Antibody Fv substitutions against a citrate lyase acyl carrier protein

Target, the citrate lyase acyl carrier protein from Spirochaetota: MEFIKSEAGSLESSDCLVSVEPSENFILEIVSTVDKQFHELIINDIKSTIEKFKNQHGISELPLKVKIEDRGALSFALKARVMTALSRSIKR

Starting Fv: VH: EVQLQQSGPELEKPGASVKISCMASGYTFTDYDMNWVKQSNGKSLEWIGNIDPEDGDTRYNQKFKDKATLTVDKSSSTAYMQLKSLTSEDSAVYYCARDSLRYNIYSAIDYWGQGTSVTVSS VL: DIVMTQSPATLSVTPGDRVSLSCRASQSLFNALHWYQQKSHESPRLLIKYNIPTGIPSRFSGSGSGSDFTLSINSVEPEDVGVYYCQNYENGLMTFGSGTKLEIK

Predicted structure:
Amino acid sequence: MEFIKSEAGSLESSDCLVSVEPSENFILEIVSTVDKQFHELIINDIKSTIEKFKNQHGISELPLKVKIEDRGALSFALKARVMTALSRSIKR
Amino acid sequence: EVQLQQSGPELEKPGASVKISCMASGYTFTDYDMNWVKQSNGKSLEWIGNIDPEDGDTRYNQKFKDKATLTVDKSSSTAYMQLKSLTSEDSAVYYCARDSLRYNIYSAIDYWGQGTSVTVSS
Amino acid sequence: DIVMTQSPATLSVTPGDRVSLSCRASQSLFNALHWYQQKSHESPRLLIKYNIPTGIPSRFSGSGSGSDFTLSINSVEPEDVGVYYCQNYENGLMTFGSGTKLEIK
Repeated sequence: MEFIKSEAGSLESSDCLVSVEPSENFILEIVSTVDKQFHELIINDIKSTIEKFKNQHGISELPLKVKIEDRGALSFALKARVMTALSRSIKR
Repeated sequence: EVQLQQSGPELEKPGASVKISCMASGYTFTDYDMNWVKQSNGKSLEWIGNIDPEDGDTRYNQKFKDKATLTVDKSSSTAYMQLKSLTSEDSAVYYCARDSLRYNIYSAIDYWGQGTSVTVSS
Repeated sequence: DIVMTQSPATLSVTPGDRVSLSCRASQSLFNALHWYQQKSHESPRLLIKYNIPTGIPSRFSGSGSGSDFTLSINSVEPEDVGVYYCQNYENGLMTFGSGTKLEIK
């Protein structure tokens, strides 16, 4: 399975921008403007979404760098942006 | 050029307090969290805590929450760490250390101060 | 709490050797592991961020995922003497490994 650069979302308030690009190693970078007390929830949402994607495609190691720039996205939107960006990264 | 300049060495008696300064330059001080790290015996690294210079919000390693107090002065771009009730176990080199990005959940330290030696002798 | 265990504690090598430094976390990490080099009488410096070199000599590389990570040096040079630390920072808690001292025979 080959991958290409992709994005989903935006840097607007209450949204997040998810950027994905090919990489030899899996890299996850998360930057968020919300209060630090909510960071664990954000991490869990992103991790669970990435694991769901890996399971759907039978991938044990993602050859991708995933960067999430969160500006206060709601949980469902954060998950949707991550899944959309990952899905768009699959070369068709 | 990013630079973190720490205050000079400290020699103290048990029970005293010390306040270490870390003057930042070459970047917008309030955009990056500041960490403090203890290095014992020239090797062991322990995270003490960090402070958000924008609002003064702090987070401490539980081991150090009753030992260290972190503060900032935005007007002088300076971070401070006060160590209280010093014992010989507090003898170490202390570093201020900048996060690579504010609110980066998987942050790394991209710049370190030169270190401040604290010696507590009985 | 995450515990970072590095091995070996000390590694004595000859210049030109290929070496590997191990870092093991007590729980799985999403490749959120960084490496630092500290030379004698200096502050640590960031060597590898997210297993990716940060403008350092090409002989250094990071690999691994989950709980097992490796710093590799393809051909050790005398200037590489120092202590190497792995580090994790997760939701406001920063943890350093025990360190591996690299020295020349």

The target site runs from the N25–F26 loop along a strand (I27 to S32), through T33 and D35, to a helix bearing K36, Q37, H39, E40, I43, K47, I50 and E51. Numbering is sequential along each chain. All structures and binding effects here are computed predictions, not measurements. The starting Fv is the first working design and has no reliable placement on the target.

Trial 1 is light-chain Y50A+N91G, predicted to perform on par with the working design. It trims a CDR-L2 ring and removes a CDR-L3 side chain. Neither design docks convincingly, so there are no contacts to compare, and the substitutions are dropped.

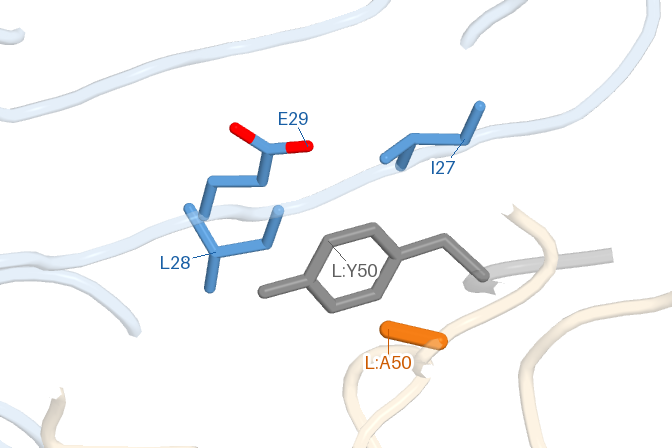
Light-chain Y50A near target I27, L28 and E29, with the old side chain gray, the new one orange and target residues blue. In every panel, a dashed line is a polar contact in that particular model; some don't hold up in repeat predictions, and the text doesn't count them.

Trial 2 is heavy-chain N104E+Y106F, in CDR-H3, and predicted affinity rises sharply. The Fv now settles into a defined pose. F106 rests against target L28, I30 and I43, a hydrophobic patch that plausibly prefers a ring without tyrosine's hydroxyl. E104 lies near target E29, a like-charge pairing that does not explain a gain. The two effects cannot be separated, and both substitutions enter the working design.

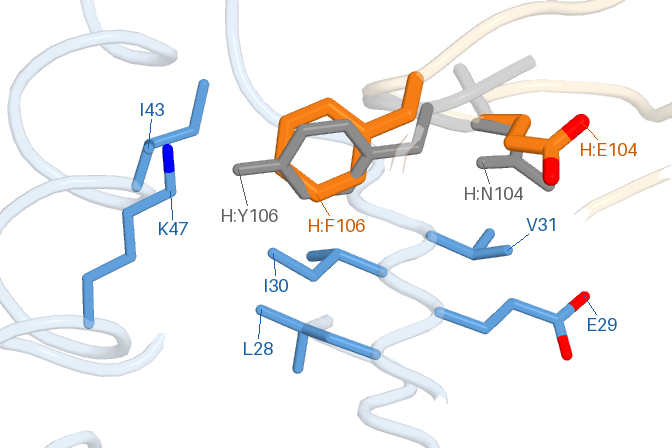
Heavy-chain N104E+Y106F with target L28, E29, I30, V31, I43 and K47.

Trial 3, heavy-chain Y103D+F106I, is a probable large impairment. In the working design, Y103 lies against target S32 and T33 and makes a backbone-to-backbone hydrogen bond with S32, while F106 covers the hydrophobic patch. With both rings gone, the pose becomes uncertain. Added negative charge at an acidic site or poorer coverage of the patch could be responsible. Neither substitution is kept.

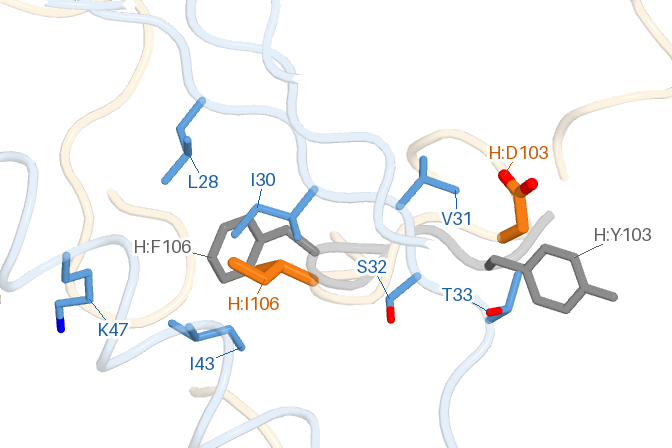
Heavy-chain Y103D+F106I with target L28, I30, S32, T33 and I43.

Trial 4 assesses heavy-chain L101G+Y103H+I109M, whose predicted binding is much stronger than the working design's. G101 gives up leucine's contact with target V31. H103 keeps the S32 backbone bond without tyrosine's side-chain contacts, and position 109 makes no lasting contact either way. Heavy-chain D57 gains a hydrogen bond to the target K36 backbone, although it and D55 now approach target D35. Heavy-chain I105 leaves S32, and light-chain N31 and I52 leave I27. A less bulky CDR-H3 may let the Fv seat differently. All three substitutions carry forward.

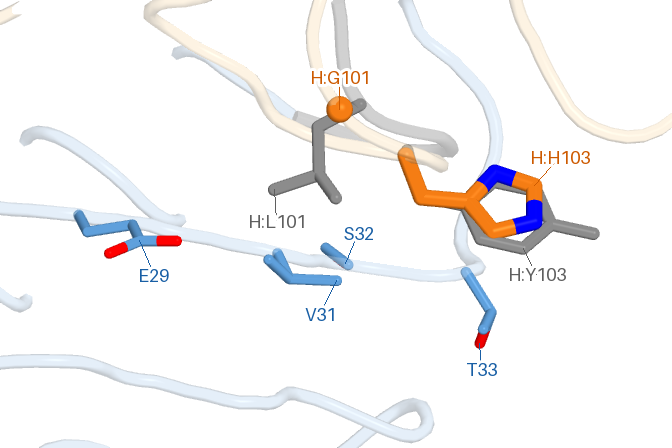
Heavy-chain L101G+Y103H with target E29, V31, S32 and T33.

Trial 5, heavy-chain E104I+I105V with light-chain Y89E, is predicted to perform far worse than the working design, which stands. I104 removes the like-charge pairing but only grazes the target. V105 retains isoleucine's backbone bond to target I30 and its contacts with I30, H39 and I43. In CDR-L3, Y89 hydrogen-bonds to target E40 and leans on I43, whereas E89 does neither and might be repelled by E40. The heavy-chain D57 bond to K36 also disappears.

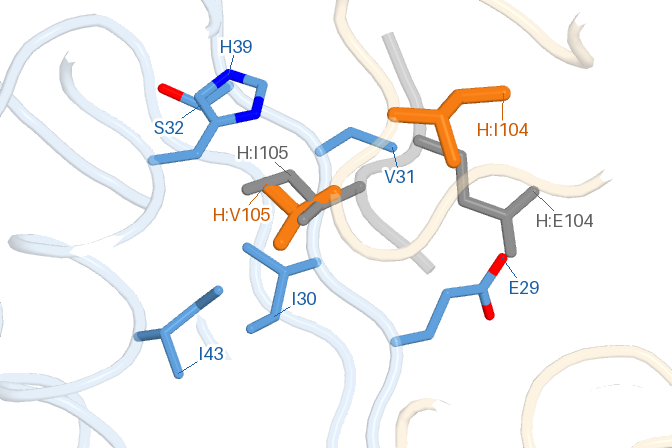
Heavy-chain E104I+I105V with target E29, I30, V31, S32, H39 and I43.

Trial 6 is heavy-chain I105L with light-chain F30E, and predicted affinity falls steeply. L105 keeps the earlier contacts and adds target V31 and S32. In CDR-L1, F30 lies across target F26, L28 and K47, but E30 retains only K47 and brings its charge close to E51. Trading that aromatic contact for repulsion is the likelier cause, though heavy-chain D57 also loses K36. The pair is discarded.

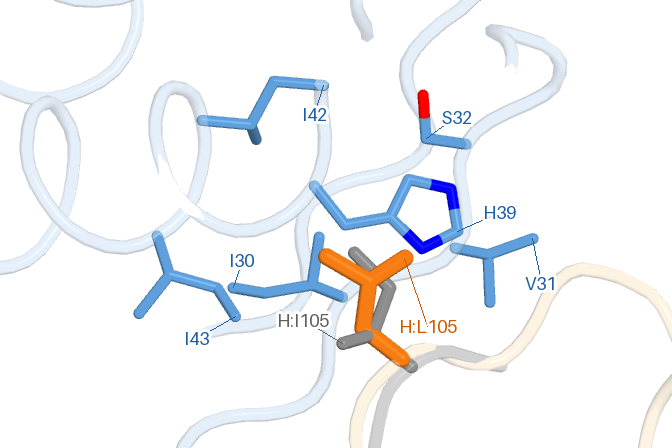
Heavy-chain I105L with target I30, V31, S32, H39 and I43.

Trial 7, heavy-chain R102K with light-chain Y89K, is a probable impairment and is set aside. Arginine and lysine at 102 both just brush target V31. K89 loses the tyrosine's contacts with E40 and I43, even though its charge complements E40, and the heavy-chain D57 bond to K36 is lost. Charge alone seems a poor replacement for a ring carrying a hydrogen-bond donor.

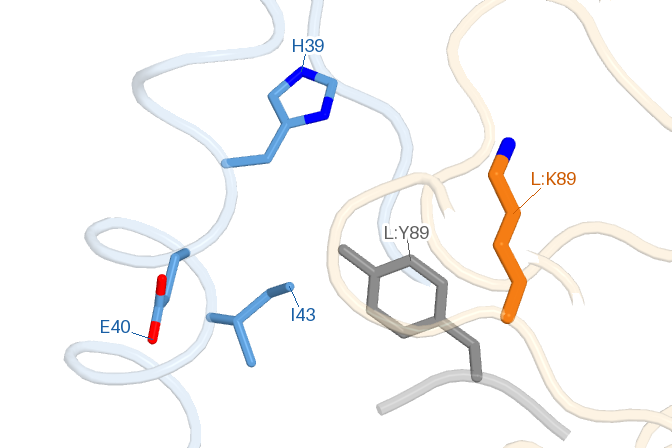
Light-chain Y89K with target H39, E40 and I43.

Trial 8 assesses heavy-chain E104Q with light-chain N31L, whose predicted binding is weaker than the working design's. Q104 removes the charge beside target E29 but makes only glancing contact. L31 reaches target L28, where asparagine has no stable contact, while heavy-chain F106 loses I43. These seemingly helpful substitutions may shift F106 on its patch, and neither is retained.

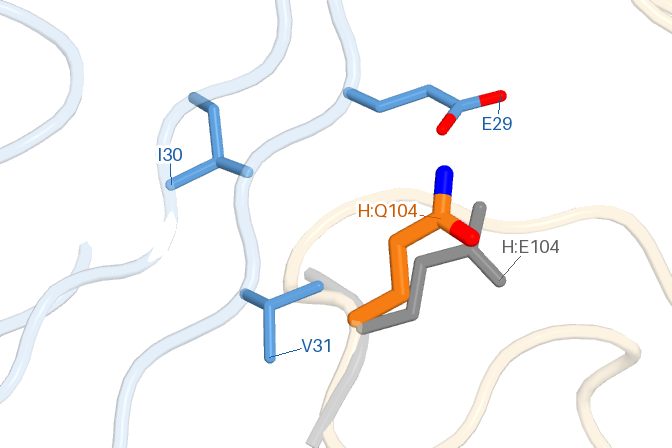
Heavy-chain E104Q with target E29, I30 and V31.

Trial 9, heavy-chain S100A+R102G, is predicted to perform better than the working design and replaces it. Position 100 has no persistent target contact before or after, and G102 gives up arginine's faint touch on V31. The gains lie elsewhere: heavy-chain D57 settles against target D35, and light-chain I52 regains I27. The effect is probably indirect, with smaller residues letting CDR-H3 take a more suitable shape.

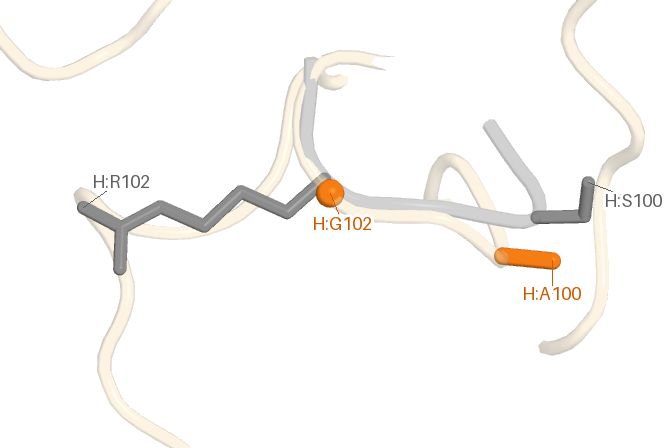
Heavy-chain S100A+R102G, with no target residue near enough to draw.

Trial 10 is heavy-chain F106S with light-chain N31L, and predicted affinity drops sharply. Small, polar S106 no longer engages target L28, I30 or I43. In the current working design, N31 rests on L28 and hydrogen-bonds to its backbone, which the leucine side chain cannot do; L31 only skims L28 and I43. Heavy-chain D57 loses its K36 bond too. Both substitutions plausibly cost binding, and both are dropped.

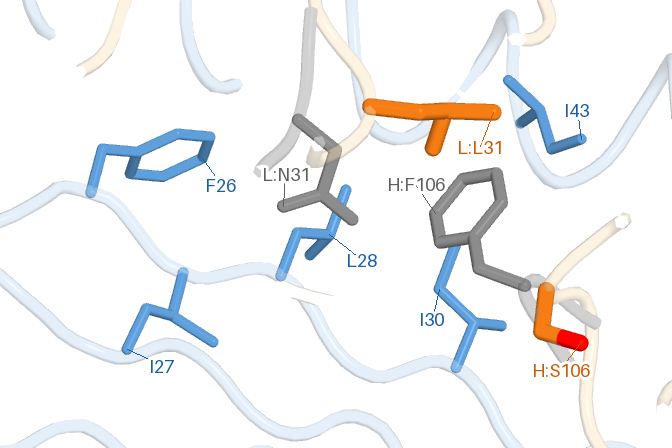
Heavy-chain F106S and light-chain N31L with target F26, I27, L28, I30 and I43.

Trial 11, light-chain F30E+K49D, is a probable large impairment, with no dependable pose remaining. It removes the ring that meets target F26, L28 and K47, and makes a framework lysine at the edge of target E29 acidic. Repulsion from E51 and E29 may compound the lost hydrophobic contact. The working design is unchanged.

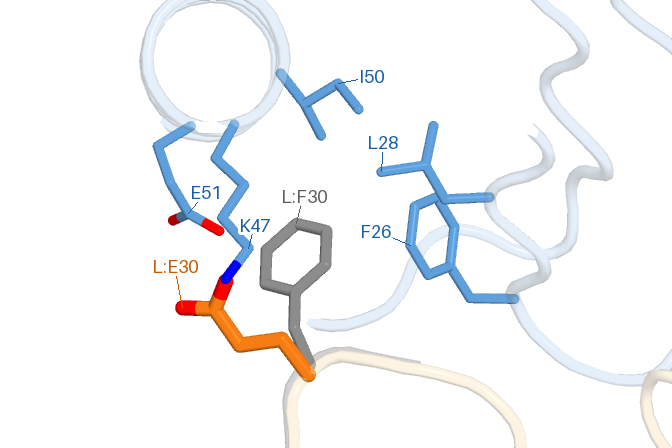
Light-chain F30E, laid onto the earlier design's pose, with target F26, L28, K47, I50 and E51.

Trial 12 assesses heavy-chain T58D+R59I, in CDR-H2, whose predicted binding is weaker than the working design's. Position 58 is marginal to target K36 either way. I59 still lies against K36 but cannot make arginine's hydrogen bond to its backbone. Heavy-chain N50 gains a bond to K36, yet H103 loses its S32 bond and F106 loses L28, suggesting a disturbance that reaches CDR-H3. The pair is not kept.

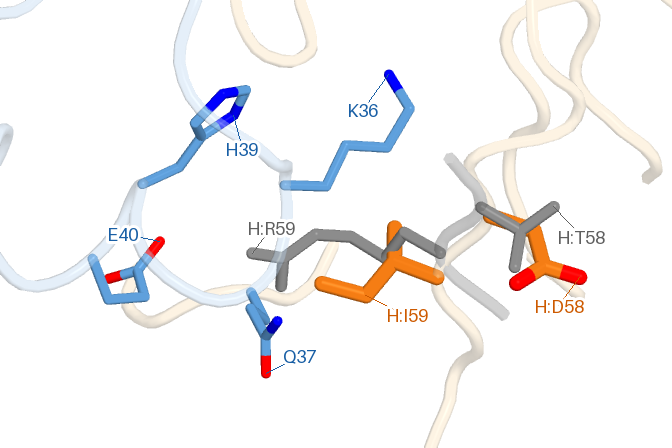
Heavy-chain T58D+R59I with target K36, Q37, H39 and E40.

Trial 13, heavy-chain F106I with light-chain Y50R, is predicted to perform far worse than the working design, which stays. I106 holds target I30 and I43 but misses L28, so hydrophobicity without the ring's reach appears insufficient. Y50 lies against target I27 and E29, whereas R50 only grazes the strand despite its complementary charge. The heavy-chain D57 bond to K36 is again lost.

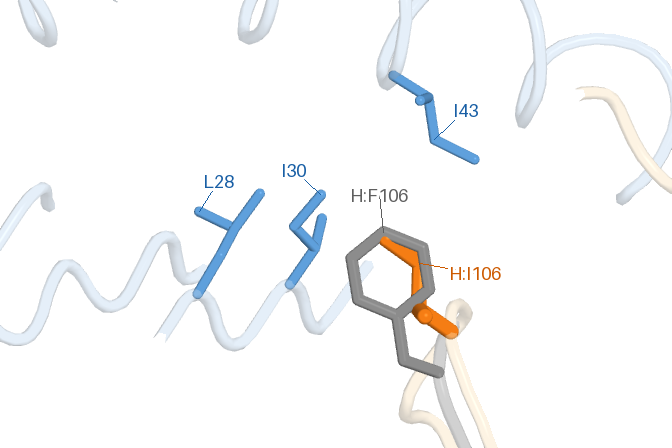
Heavy-chain F106I with target L28, I30 and I43.

Trial 14 is heavy-chain I105S with light-chain Y50L, and predicted affinity falls steeply. S105 keeps the I30 backbone bond, still touches I30 and I43, and hydrogen-bonds to target H39, but offers much less nonpolar surface. L50 makes only faint contact with I27 and L28, and heavy-chain D57 leaves K36. The new polar bond apparently cannot offset these losses, and both substitutions are dropped.

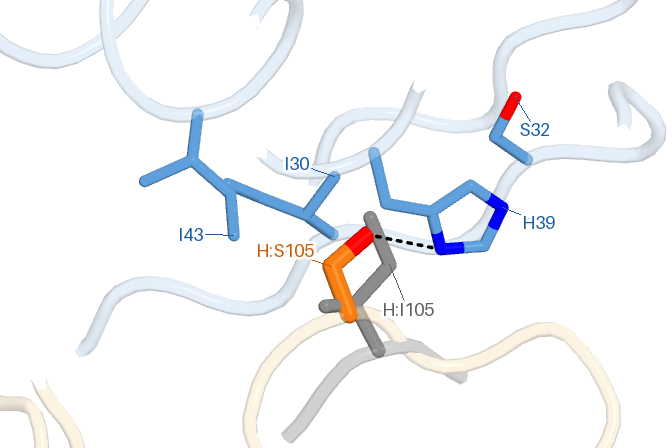
Heavy-chain I105S with target I30, S32, H39 and I43.

Trial 15, heavy-chain H103R with light-chain I52K+Y89G, is a probable large impairment and is not adopted. R103 loses the backbone bond to target S32, K52 largely withdraws from I27, and G89 has no side chain to offer E40 or I43. Hydrogen bonds from heavy-chain R59 to K36 and light-chain G92 to E40 also vanish. With strand and helix contacts both failing, no single substitution can be blamed.

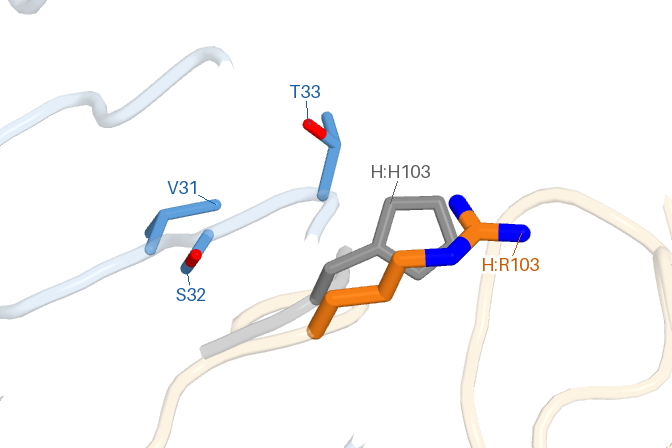
Heavy-chain H103R with target V31, S32 and T33.

The best design overall comes from trial 9. It carries heavy-chain S100A+L101G+R102G+Y103H+N104E+Y106F+I109M with the original light chain, has a confidently modelled interface, and is predicted to bind far better than the start.

Final Fv: VH: EVQLQQSGPELEKPGASVKISCMASGYTFTDYDMNWVKQSNGKSLEWIGNIDPEDGDTRYNQKFKDKATLTVDKSSSTAYMQLKSLTSEDSAVYYCARDAGGHEIFSAMDYWGQGTSVTVSS VL: DIVMTQSPATLSVTPGDRVSLSCRASQSLFNALHWYQQKSHESPRLLIKYNIPTGIPSRFSGSGSGSDFTLSINSVEPEDVGVYYCQNYENGLMTFGSGTKLEIK

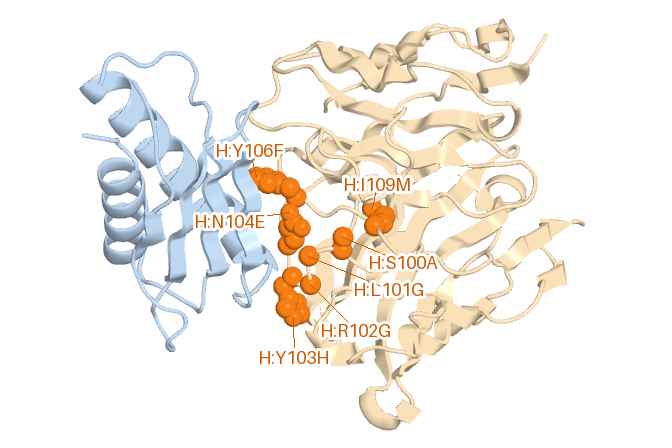
The final complex, with the target pale blue, the Fv pale orange and side chains that differ from the start as orange spheres.

The predictions favor a CDR-H3 that pairs with the target strand, through backbone bonds from heavy-chain H103 to S32 and I105 to I30, preceded by small residues at 100 to 102. They favor phenylalanine at heavy-chain 106 over target L28, I30 and I43, with isoleucine at 105 beside it. On the light chain, they favor aromatic F30 against F26, L28 and K47, Y50 and nonpolar I52 on I27, an N31 amide for the L28 backbone, and Y89 to reach both E40 and I43.

Polar contacts complete the modelled interface. Target K36 forms a salt bridge with heavy-chain D33 and takes backbone hydrogen bonds from D57 and R59. Light-chain E90 pairs with target K47, and the G92 backbone bonds to E40.

The predictions disfavor replacing the interface rings with small, aliphatic or charged side chains, even where the charge looks complementary, and adding acids near target E40 or E51. Not every like-charge pairing needs removing, however: heavy-chain E104 near E29, and D55 and D57 near D35, persist in the best design. Since every trial combines substitutions, these preferences for individual positions remain inferences.